User: What is the target, and what kind of site does the binder meet?

Advisor: The target is a chitinase from Aspergillus, an enzyme that breaks down chitin, and the sequence may cover just one domain. The site is made mostly of loops, with a short stretch of helix, and mixes polar and acidic side chains with prolines, alanines and aromatic rings.

User: Here is the target sequence: MALYKLGLWTSLLATFHTASAKLNLNSQSNIAIYWGQNSHGASTGLAAQQRLSYYCQNADFDVYQLAFVTRISGTGGVPEVNFANAGDNCTTFAGTNLLSCPQIEEDIPICQSLGKTILLSIGGATYTEGGFTSDSAAIAGANSLWQTFGPATNASTLRPFGKAVIDGFDFDFESTVSNMPTFANQLRSLFQSDTSKQYYITAAPQCPYPDAADGPMLNGAVSFDAIWVQFYNNYCGLQAYVPGSSSQNNFNFATWDTWAKTVSLNKNVKVFLGVPGSSTAAGSGYVSVDTLAGIISYVKGFSSFGGVMSWDASQVMANSGFLQGVRAALGSGSGSSTSSTHDECPNDLDDCDLDHDHDEHDGNSDR

And here is the starting design, a 68-residue minibinder: MLNPMNRMFRRKFLRVLRQLERDAADPGARFSPQLRREGYQALNFFIATGQTEKAARVEALLKQLARK

A model of the two together, with the target as the first chain:
């Protein structure tokens, strides 16, 4: 009786869809990572980009931006995506260039069950559509992406990830785009049709302010949950940080914090420190993990600071000690605030931050 | 924006502008993903540093090359 009601109680199994996305907008300790482009460029071994669930199970990332949607309106009137070597596990839907990716379909809900947020990133260097020719085209594009990657409501829709449902969209434009605010606002409206989970809109502006590609959306037209500013490949990158200075001439996180508090439509938007994952991840802006820890300490003082973004998973995982150093500088990734008014040492000053002999004694180590 | 680091990036992005000009003038040139990326880095640099004529020129070249 109860056993074969399992299929009938797929409405109870539908409650599995109540798992919330885990980008913690109340935390400074989020780590966001791009996945999909194999930026390290290895073809074999662990330095090559691995399947998405490998990172979710083995690396301390909280948010994954799947890169990229390369066309919103592609061949056959459907989107197009590119995931580099992960595409080797995909086929192409007949009459289109759209990938069918059963491995990514499998991996998305695995990652979500582990408390990870899965965003779909639109753009990259090969996105060349220039946005939309009209507001009505932008609305149609948003409806298409929502049908393709949001909740499955039409069995005839070609879906790269099958039944898997992403947690939102990210904008990483490297070109001029038109009518993109209308597209993003239509996506935000469509999110309201699914109350089973939270959906996110994010962007990755370059650090020069304002960003020419994302500026029309960022200038108050669109509500963003988070942005990850790319502090690399320009004068305002991490390399420009001056230790101990309250006034930074080129490193401009303070400018983006001011944007968050004054210009952003969402005054609670989080600003992430976007960093290269290794010395080969960008033309400039990589710093050692020890230097990066000092920069993280500085940016944690800004009210908008939400965490660290890195480009990209393959680069970070090939850079021994980097991710561990970032986590150590941020603190716990579980999203618990550790801001405490208690500053005193314990009554027993002999044990204030001291190990016994050490390492362990009765579990009183500082961690 | 007159420190040595800004001068280094200004030299880099002037080279990018020259490359955009060369490729725009060459009917056989393709708009490579790398040049497209660096072109947008240059555009953002010239805007943020108040070099409005160079920003406008880069933007025009990026649009021209995207239509190829």
């Amino acid at each position: 009786m109860a056993l074969y009601k399992l299929g009938l109680w797929t409405s109870l199994l539908a409650t599995f869809h109540t798992a919330s996305a885990k980008l913690n907008l109340n935390s400074q300790s989020n780590i966001a990572i791009y996945w999909g482009q194999n930026s390290h460029g290895a073809s074999t071994g662990l330095a090559a980009q691995q399947r998405l669930s490998y990172y979710c199970q083995n690396a301390d990332f909280d948010v994954y931006q799947l890169a990229f949607v390369t066309r919103i309106s592609g061949t056959g009137g459907v989107p197009e995506v590119n995931f580099a070597n992960a595409g080797d596990n995909c086929t192409t839907f007949a009459g289109t260039n759209l990938l069918s990716c059963p491995q990514i379909e499998e991996d998305i809900p695995i990652c979500q069950s582990l408390g990870k947020t899965i965003l779909l990133s639109i753009g990259g260097a090969t996105y060349t559509e220039g946005g939309f020719t009209s507001d009505s085209a932008a609305i149609a594009g948003a409806n298409s992406l929502w049908q393709t990657f949001g909740p499955a409501t039409n069995a005839s829709t070609l879906r790269p990830f099958g039944k898997a449902v992403i947690d939102g969209f990210d904008f990483d434009f490297e070109s001029t785009v038109s009518n993109m605010p209308t597209f993003a606002n239509q996506l935000r409206s469509l999110f309201q049709s699914d109350t089973s989970k939270q959906y996110y809109i994010t962007a990755a502006p370059q650090c020069p302010y304002p960003d020419a590609a994302d500026g029309p959306m960022l200038n108050g037209a669109v509500s963003f949950d988070a942005i990850w500013v790319q502090f690399y490949n320009n004068y305002c990158g991490l390399q420009a940080y001056v230790p101990g200075s309250s006034s930074q001439n080129n490193f401009n996180f303070a400018t983006w914090d001011t944007w968050a508090k004054t210009v952003s439509l969402n005054k609670n938007v989080k600003v992430f420190l976007g960093v290269p994952g290794s010395s080969t991840a960008a033309g400039s802006g990589y710093v050692s993990v020890d230097t990066l820890a000092g920069i993280i300490s500085y940016v944690k003082g800004f009210s908008s600071f939400g965490g660290v973004m890195s480009w990209d998973a393959s680069q970070v995982m090939a850079n021994s000690g980097f991710l561990q150093g970032v986590r150590a500088a941020l603190g716990s990734g579980s999203g618990s605030s550790t801001s405490s008014t208690h500053d005193e040492c314990p009554n027993d000053l002999d044990d204030c931050d001291l190990d016994h002999d050490h390492d362990e004694h009765d579990g009183n180590s500082d961690r | 924006m007159l420190n040595p680091m800004n001068r280094m990036f200004r030299r880099k992005f002037l080279r990018v502008l020259r490359q955009l000009e060369r490729d725009a003038a060459d009917p056989g040139a393709r708009f490579s993903p790398q040049l497209r990326r660096e072109g947008y880095q240059a555009l953002n640099f010239f805007i943020a540093t108040g070099q409005t004529e160079k920003a406008a020129r880069v933007e025009a070249l990026l649009k021209q090359l995207a239509r190829k």

How do they fit together?

Advisor: The structures and binding effects are all computed, so treat them as plausible estimates and not as measurements. The binder's first helix lies against target N234, Y235, Q239, A240 and N250. Its second helix runs from target A125 past E174 to the loop spanning Q206 to A212, and also reaches N233 through Y235. Each mutant is compared with the working design, meaning the best so far, which at first is the starting sequence.

User: What does N6F do?

Advisor: Binder N6, in the first helix, hydrogen bonds to target N250. The mutant is predicted to bind far more weakly, so the swap is dropped. No reliable bound arrangement emerges to show new contacts. A likely reason is that phenylalanine puts a bulky ring, unable to make that bond, beside a polar partner.

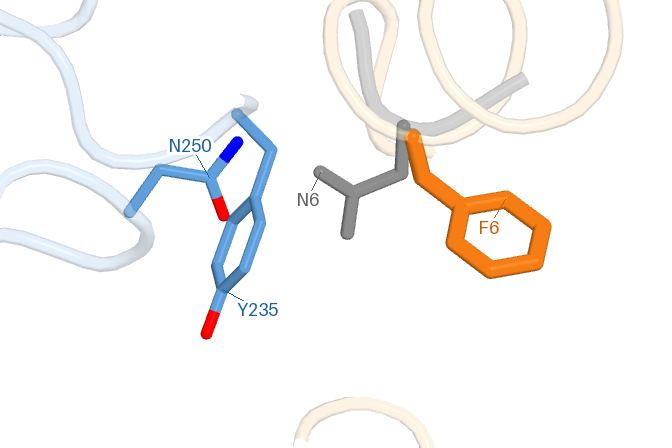
N6F is overlaid on the working design's pose near target Y235 and N250, with the old side chain gray, the new one orange and target residues blue. These views use one predicted model apiece and draw its polar contacts as dashes; some don't hold up in repeat predictions, and the text doesn't count them.

User: What about N6T+F45R?

Advisor: Binder N6 bonds to target N250, while F45, in the second helix, rests against target Y235. Predicted binding is greatly reduced, and neither swap is kept. The binder's placement becomes uncertain. Threonine may be too short to reach N250, and arginine trades a ring contact for a flexible, charged chain, but their effects cannot be separated.

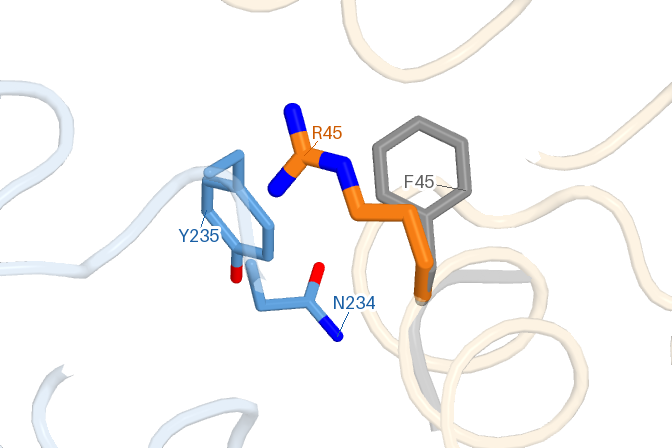
F45R is overlaid on the earlier pose beside target N234 and Y235.

User: How does N44S fare?

Advisor: Binder N44, in the second helix, hydrogen bonds to target Q206 and the backbone of A212, and sits against P208 and D211. This swap alone is predicted to be severely damaging, so N44 stays. There is no dependable complex to inspect, but serine is probably too short to bridge the partners that the asparagine amide reaches.

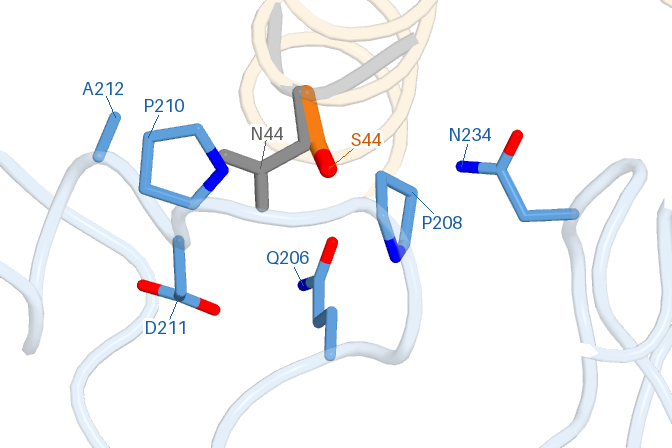
N44S is superimposed among target Q206, P208, P210, D211, A212 and N234.

User: And L43E+N44Q?

Advisor: Binder L43 touches target A212, and its neighbor N44 bonds into the same loop. The pair is expected to reduce affinity sharply and is set aside. With no clear docking, the explanation is tentative. Glutamate brings negative charge near target D211, while glutamine keeps the amide but may push it past its partners. Either could be responsible.

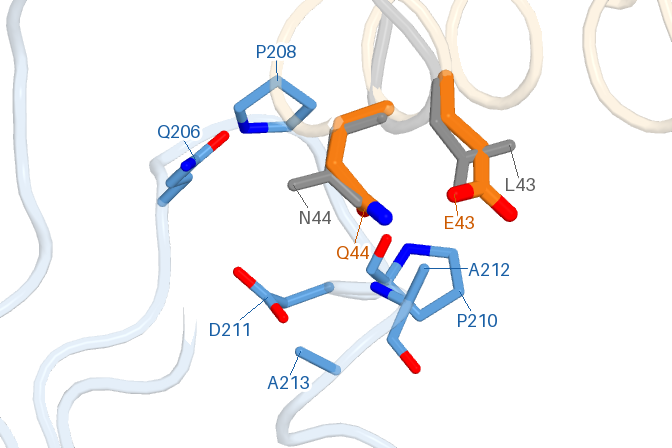
L43E+N44Q is overlaid near target Q206, P208, P210, D211, A212 and A213.

User: What happens with Q41E+A48G?

Advisor: Both positions are in the binder's second helix. Q41 lies against target N233 and has a backbone hydrogen bond with N234, and A48 fits against target P208 and Y235. The mutant is predicted to bind much more weakly and is not carried forward. Its contacts are unresolved. Glutamate may place a charge where a neutral group fits better, and glycine removes a packing methyl group and tends to loosen helices.

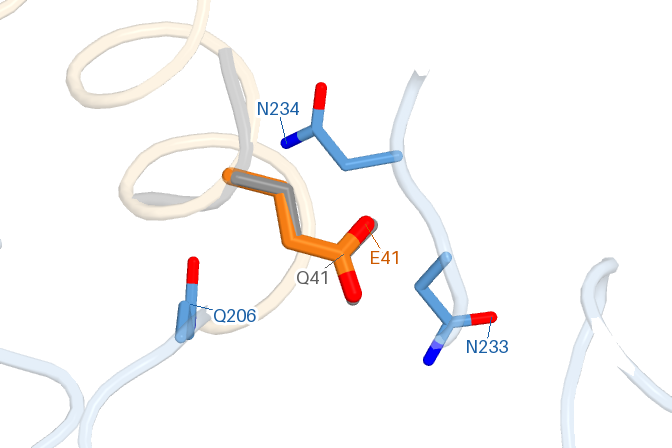
Q41E is placed on the earlier pose with target Q206, N233 and N234.

User: What is the effect of M1Q+F45H?

Advisor: Binder M1, in the opening loop, only grazes target Y235, whereas F45 presses against it. Predicted binding falls steeply, leaving the working design as it is. No trustworthy placement is found. The smaller, more polar histidine may cover the tyrosine poorly, though a contribution from M1Q cannot be excluded.

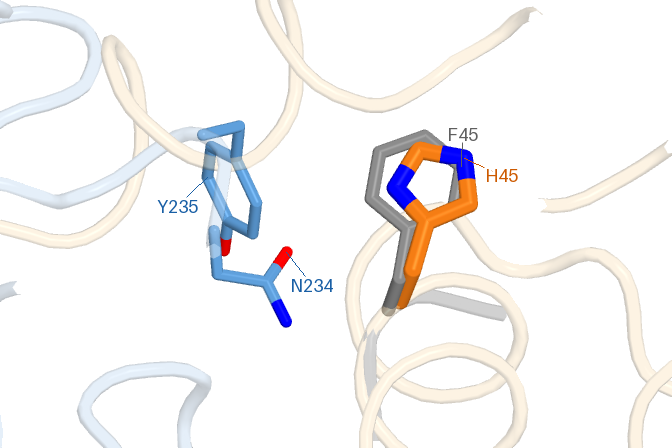
F45H is superimposed next to target N234 and Y235.

User: How about P33V+F45L?

Advisor: Binder P33, early in the second helix, brushes target A125, and F45 meets target Y235. Together the swaps are predicted to be highly damaging, and both are discarded. The bound geometry is unclear. Leucine is hydrophobic but lacks a flat ring, so shape may matter against Y235, although replacing proline could also alter the start of the helix.

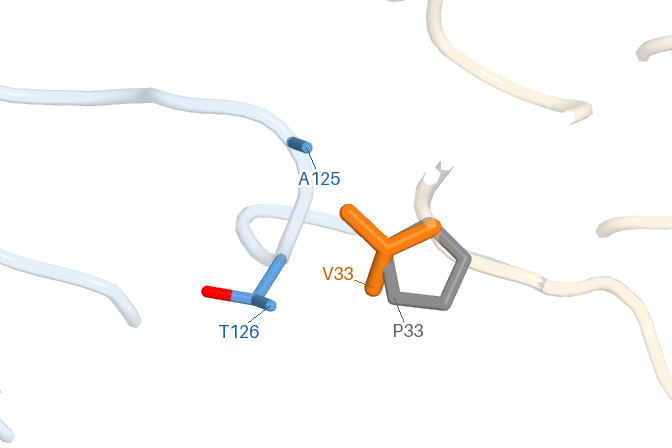
P33V is overlaid beside target A125 and T126.

User: What does K63R do?

Advisor: Binder K63, in the third helix, makes only glancing contact with target T176. The swap is expected to reduce affinity greatly, so lysine stays. The mutant has no convincing bound position, and the contacts do not explain why, since the charge is preserved and the residue is peripheral. That is a reason to be cautious about the chemical explanations for the other large losses too.

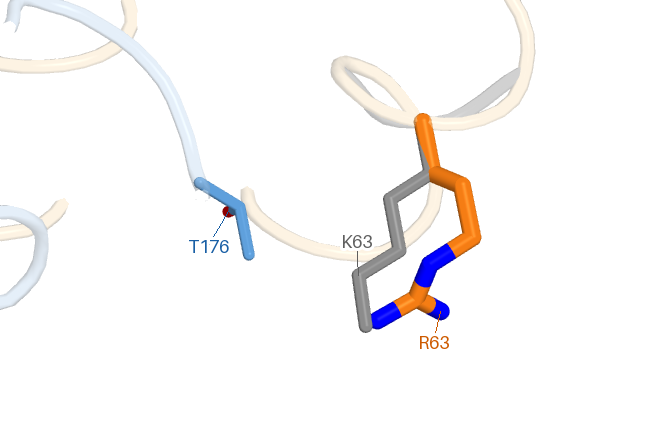
K63R is placed on the earlier pose near target T176.

User: And F45Y+I47V?

Advisor: Binder F45 sits on target Y235, and I47, in the same helix, sits on target P210. Predicted binding is strongly reduced, and the pair is not retained. New contacts cannot be assigned with confidence. The added hydroxyl may fit poorly near Y235, or the shorter valine may leave a gap over P210.

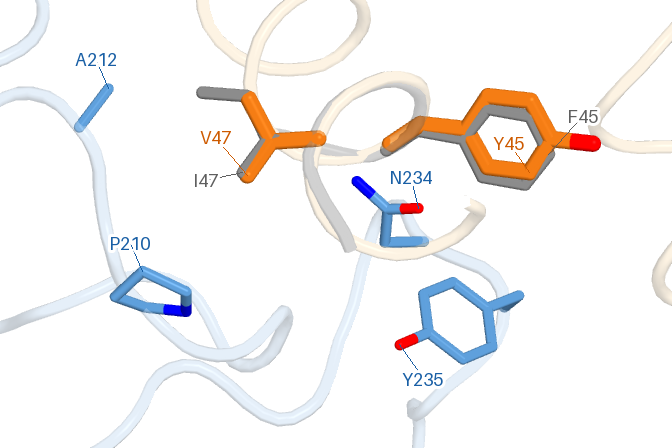
F45Y+I47V is superimposed with target P210, A212, N234 and Y235.

User: What comes of M5E+F13Y?

Advisor: In the binder's first helix, M5 lies across target Q239 and A240, and F13 touches target N234. This mutant is predicted to bind far more weakly, so the starting sequence remains the working design. It settles into no reliable arrangement. Glutamate is plausibly a poor substitute for methionine's nonpolar packing, but the new hydroxyl at position 13 could also interfere.

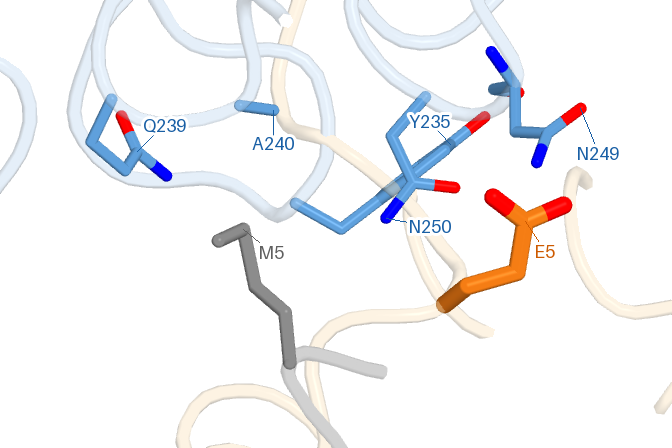
M5E is overlaid near target Y235, Q239, A240, N249 and N250.

User: What about Q19T+Y40F?

Advisor: Binder Q19, in the first helix, has no consistent contact with the target, while Y40, in the second, leans on target E174 and S175. Predicted binding is improved, and this mutant becomes the working design. T19 makes no lasting contact either. F40 keeps the old partners and also meets target Q206, D211, A212 and A213. Losing the hydroxyl may let the ring settle closer to that loop, although Y40F is not tested alone.

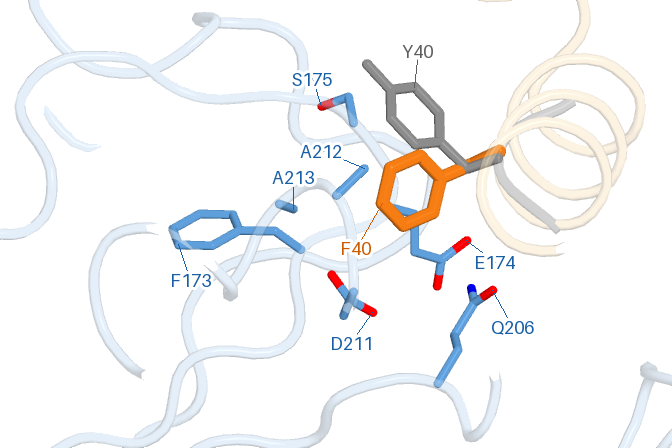
Y40F is shown with target F173, E174, S175, Q206, D211, A212 and A213.

User: How does P33I fare?

Advisor: In the current working design, binder P33 rests on target T126. The swap is predicted to be advantageous and is carried forward. I33 still touches T126, while binder R36 loses its hydrogen bond to the backbone of target A125 and binder R37 stops packing against target E174. These contacts do not readily explain the gain, though isoleucine may fit T126 better. The result also casts suspicion on F45L in P33V+F45L, bearing in mind that both the side chain at 33 and the background differ.

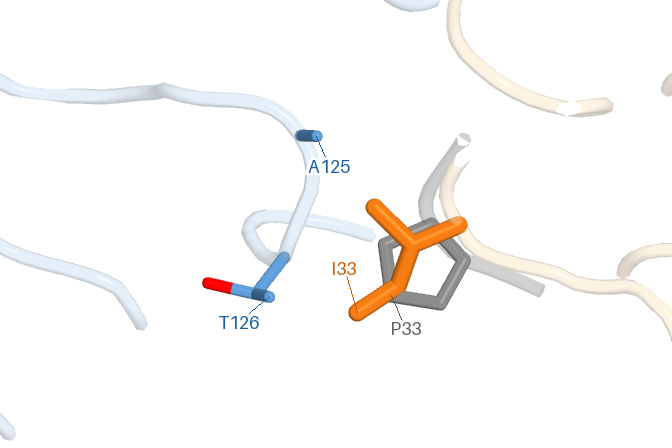
P33I is shown beside target A125 and T126.

User: What happens with N6Q+M8A?

Advisor: Binder N6 hydrogen bonds to target N250, and M8, also in the first helix, has no persistent target contact. The mutant is predicted to bind more tightly, so both swaps join the working design. Q6 keeps the N250 bond and adds contact with target Y235. Binder M5 now also reaches target N250, and binder T49 meets Y235. Glutamine's extra length probably allows packing while preserving the amide that phenylalanine and threonine lack, but M8A may share the credit.

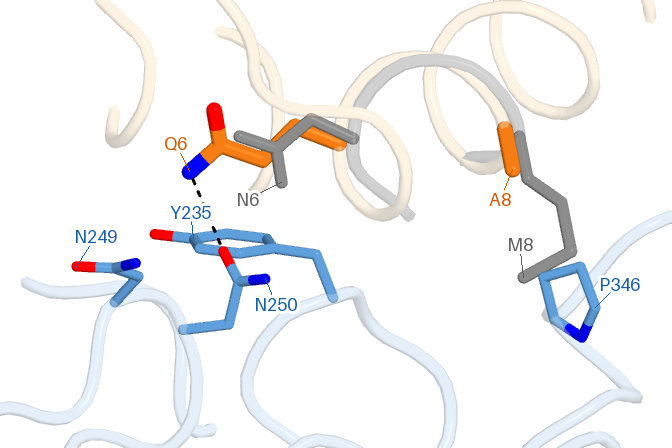
N6Q+M8A is shown with the old binder overlaid on the new pose, alongside target Y235, N249, N250 and P346.

User: And N3S+Q34N?

Advisor: Binder N3, in the opening loop, hydrogen bonds to target N250, while Q34, in the second helix, has no regular target partner. Predicted binding is essentially unchanged, and the working design stays as it is. S3 still bonds to N250, and N34 gains no stable contact. Binder Q6 loses its N250 bond and binder T49 its contact with Y235. Serine's hydroxyl seems able to stand in for the amide, and those losses carry no evident net cost.

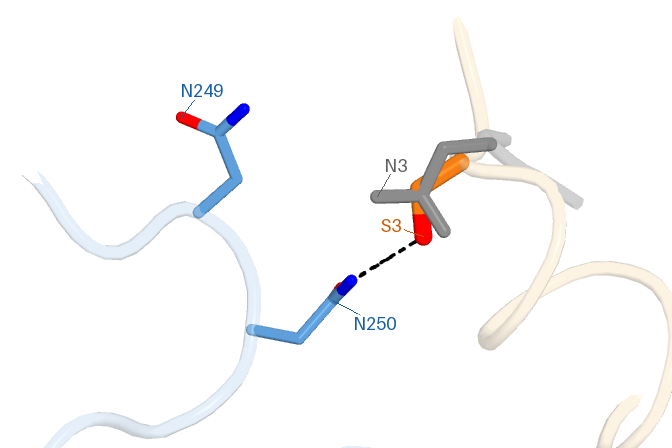
N3S is shown near target N249 and N250.

User: Which design ranks highest overall?

Advisor: It is the starting design with N6Q+M8A+Q19T+P33I+Y40F, which is predicted to bind far more tightly than the start and has a confidently modelled interface. The bond from binder R36 to target A125 is present again in this complex.

Its sequence is: MLNPMQRAFRRKFLRVLRTLERDAADPGARFSIQLRREGFQALNFFIATGQTEKAARVEALLKQLARK

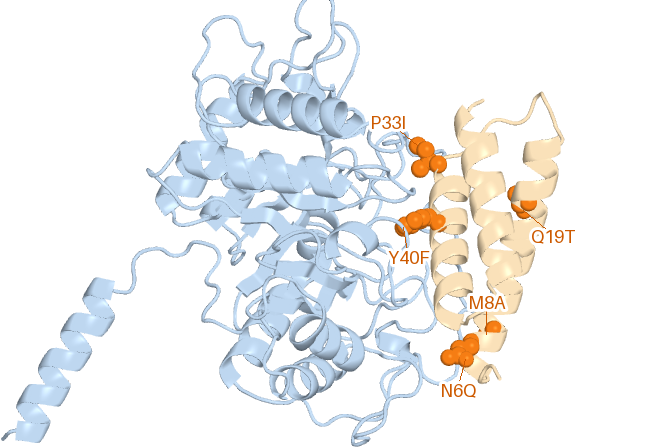
The whole final complex is shown with the target pale blue, the binder pale orange and the side chains that differ from the start as orange spheres.

User: What does this target want from a binder?

Advisor: The predictions favor a second helix that fits closely against the target loop from Q206 to A213. Binder position 44 suits asparagine, whose amide bonds to target Q206 and the A212 backbone. Around it sit nonpolar side chains, with phenylalanine at 40, leucine at 43 and isoleucine at 47. Near the start of that helix, isoleucine at 33 is preferred to proline against target T126.

Target N233 through Y235 form the other main patch, covered by binder F9, F13, Q41, F45, A48 and T49. Phenylalanine looks safest at 45, although every replacement there comes with a second swap. Toward target N250, the predictions favor methionine at binder position 5, glutamine at 6, and a small hydrogen-bonding residue, asparagine or serine, at 3.

The single swaps argue against phenylalanine at 6, serine at 44 and, for unclear reasons, arginine at 63. Less directly, the paired swaps suggest avoiding glutamate at 5, 41 or 43, a longer amide at 44, and smaller side chains at 47 or 48.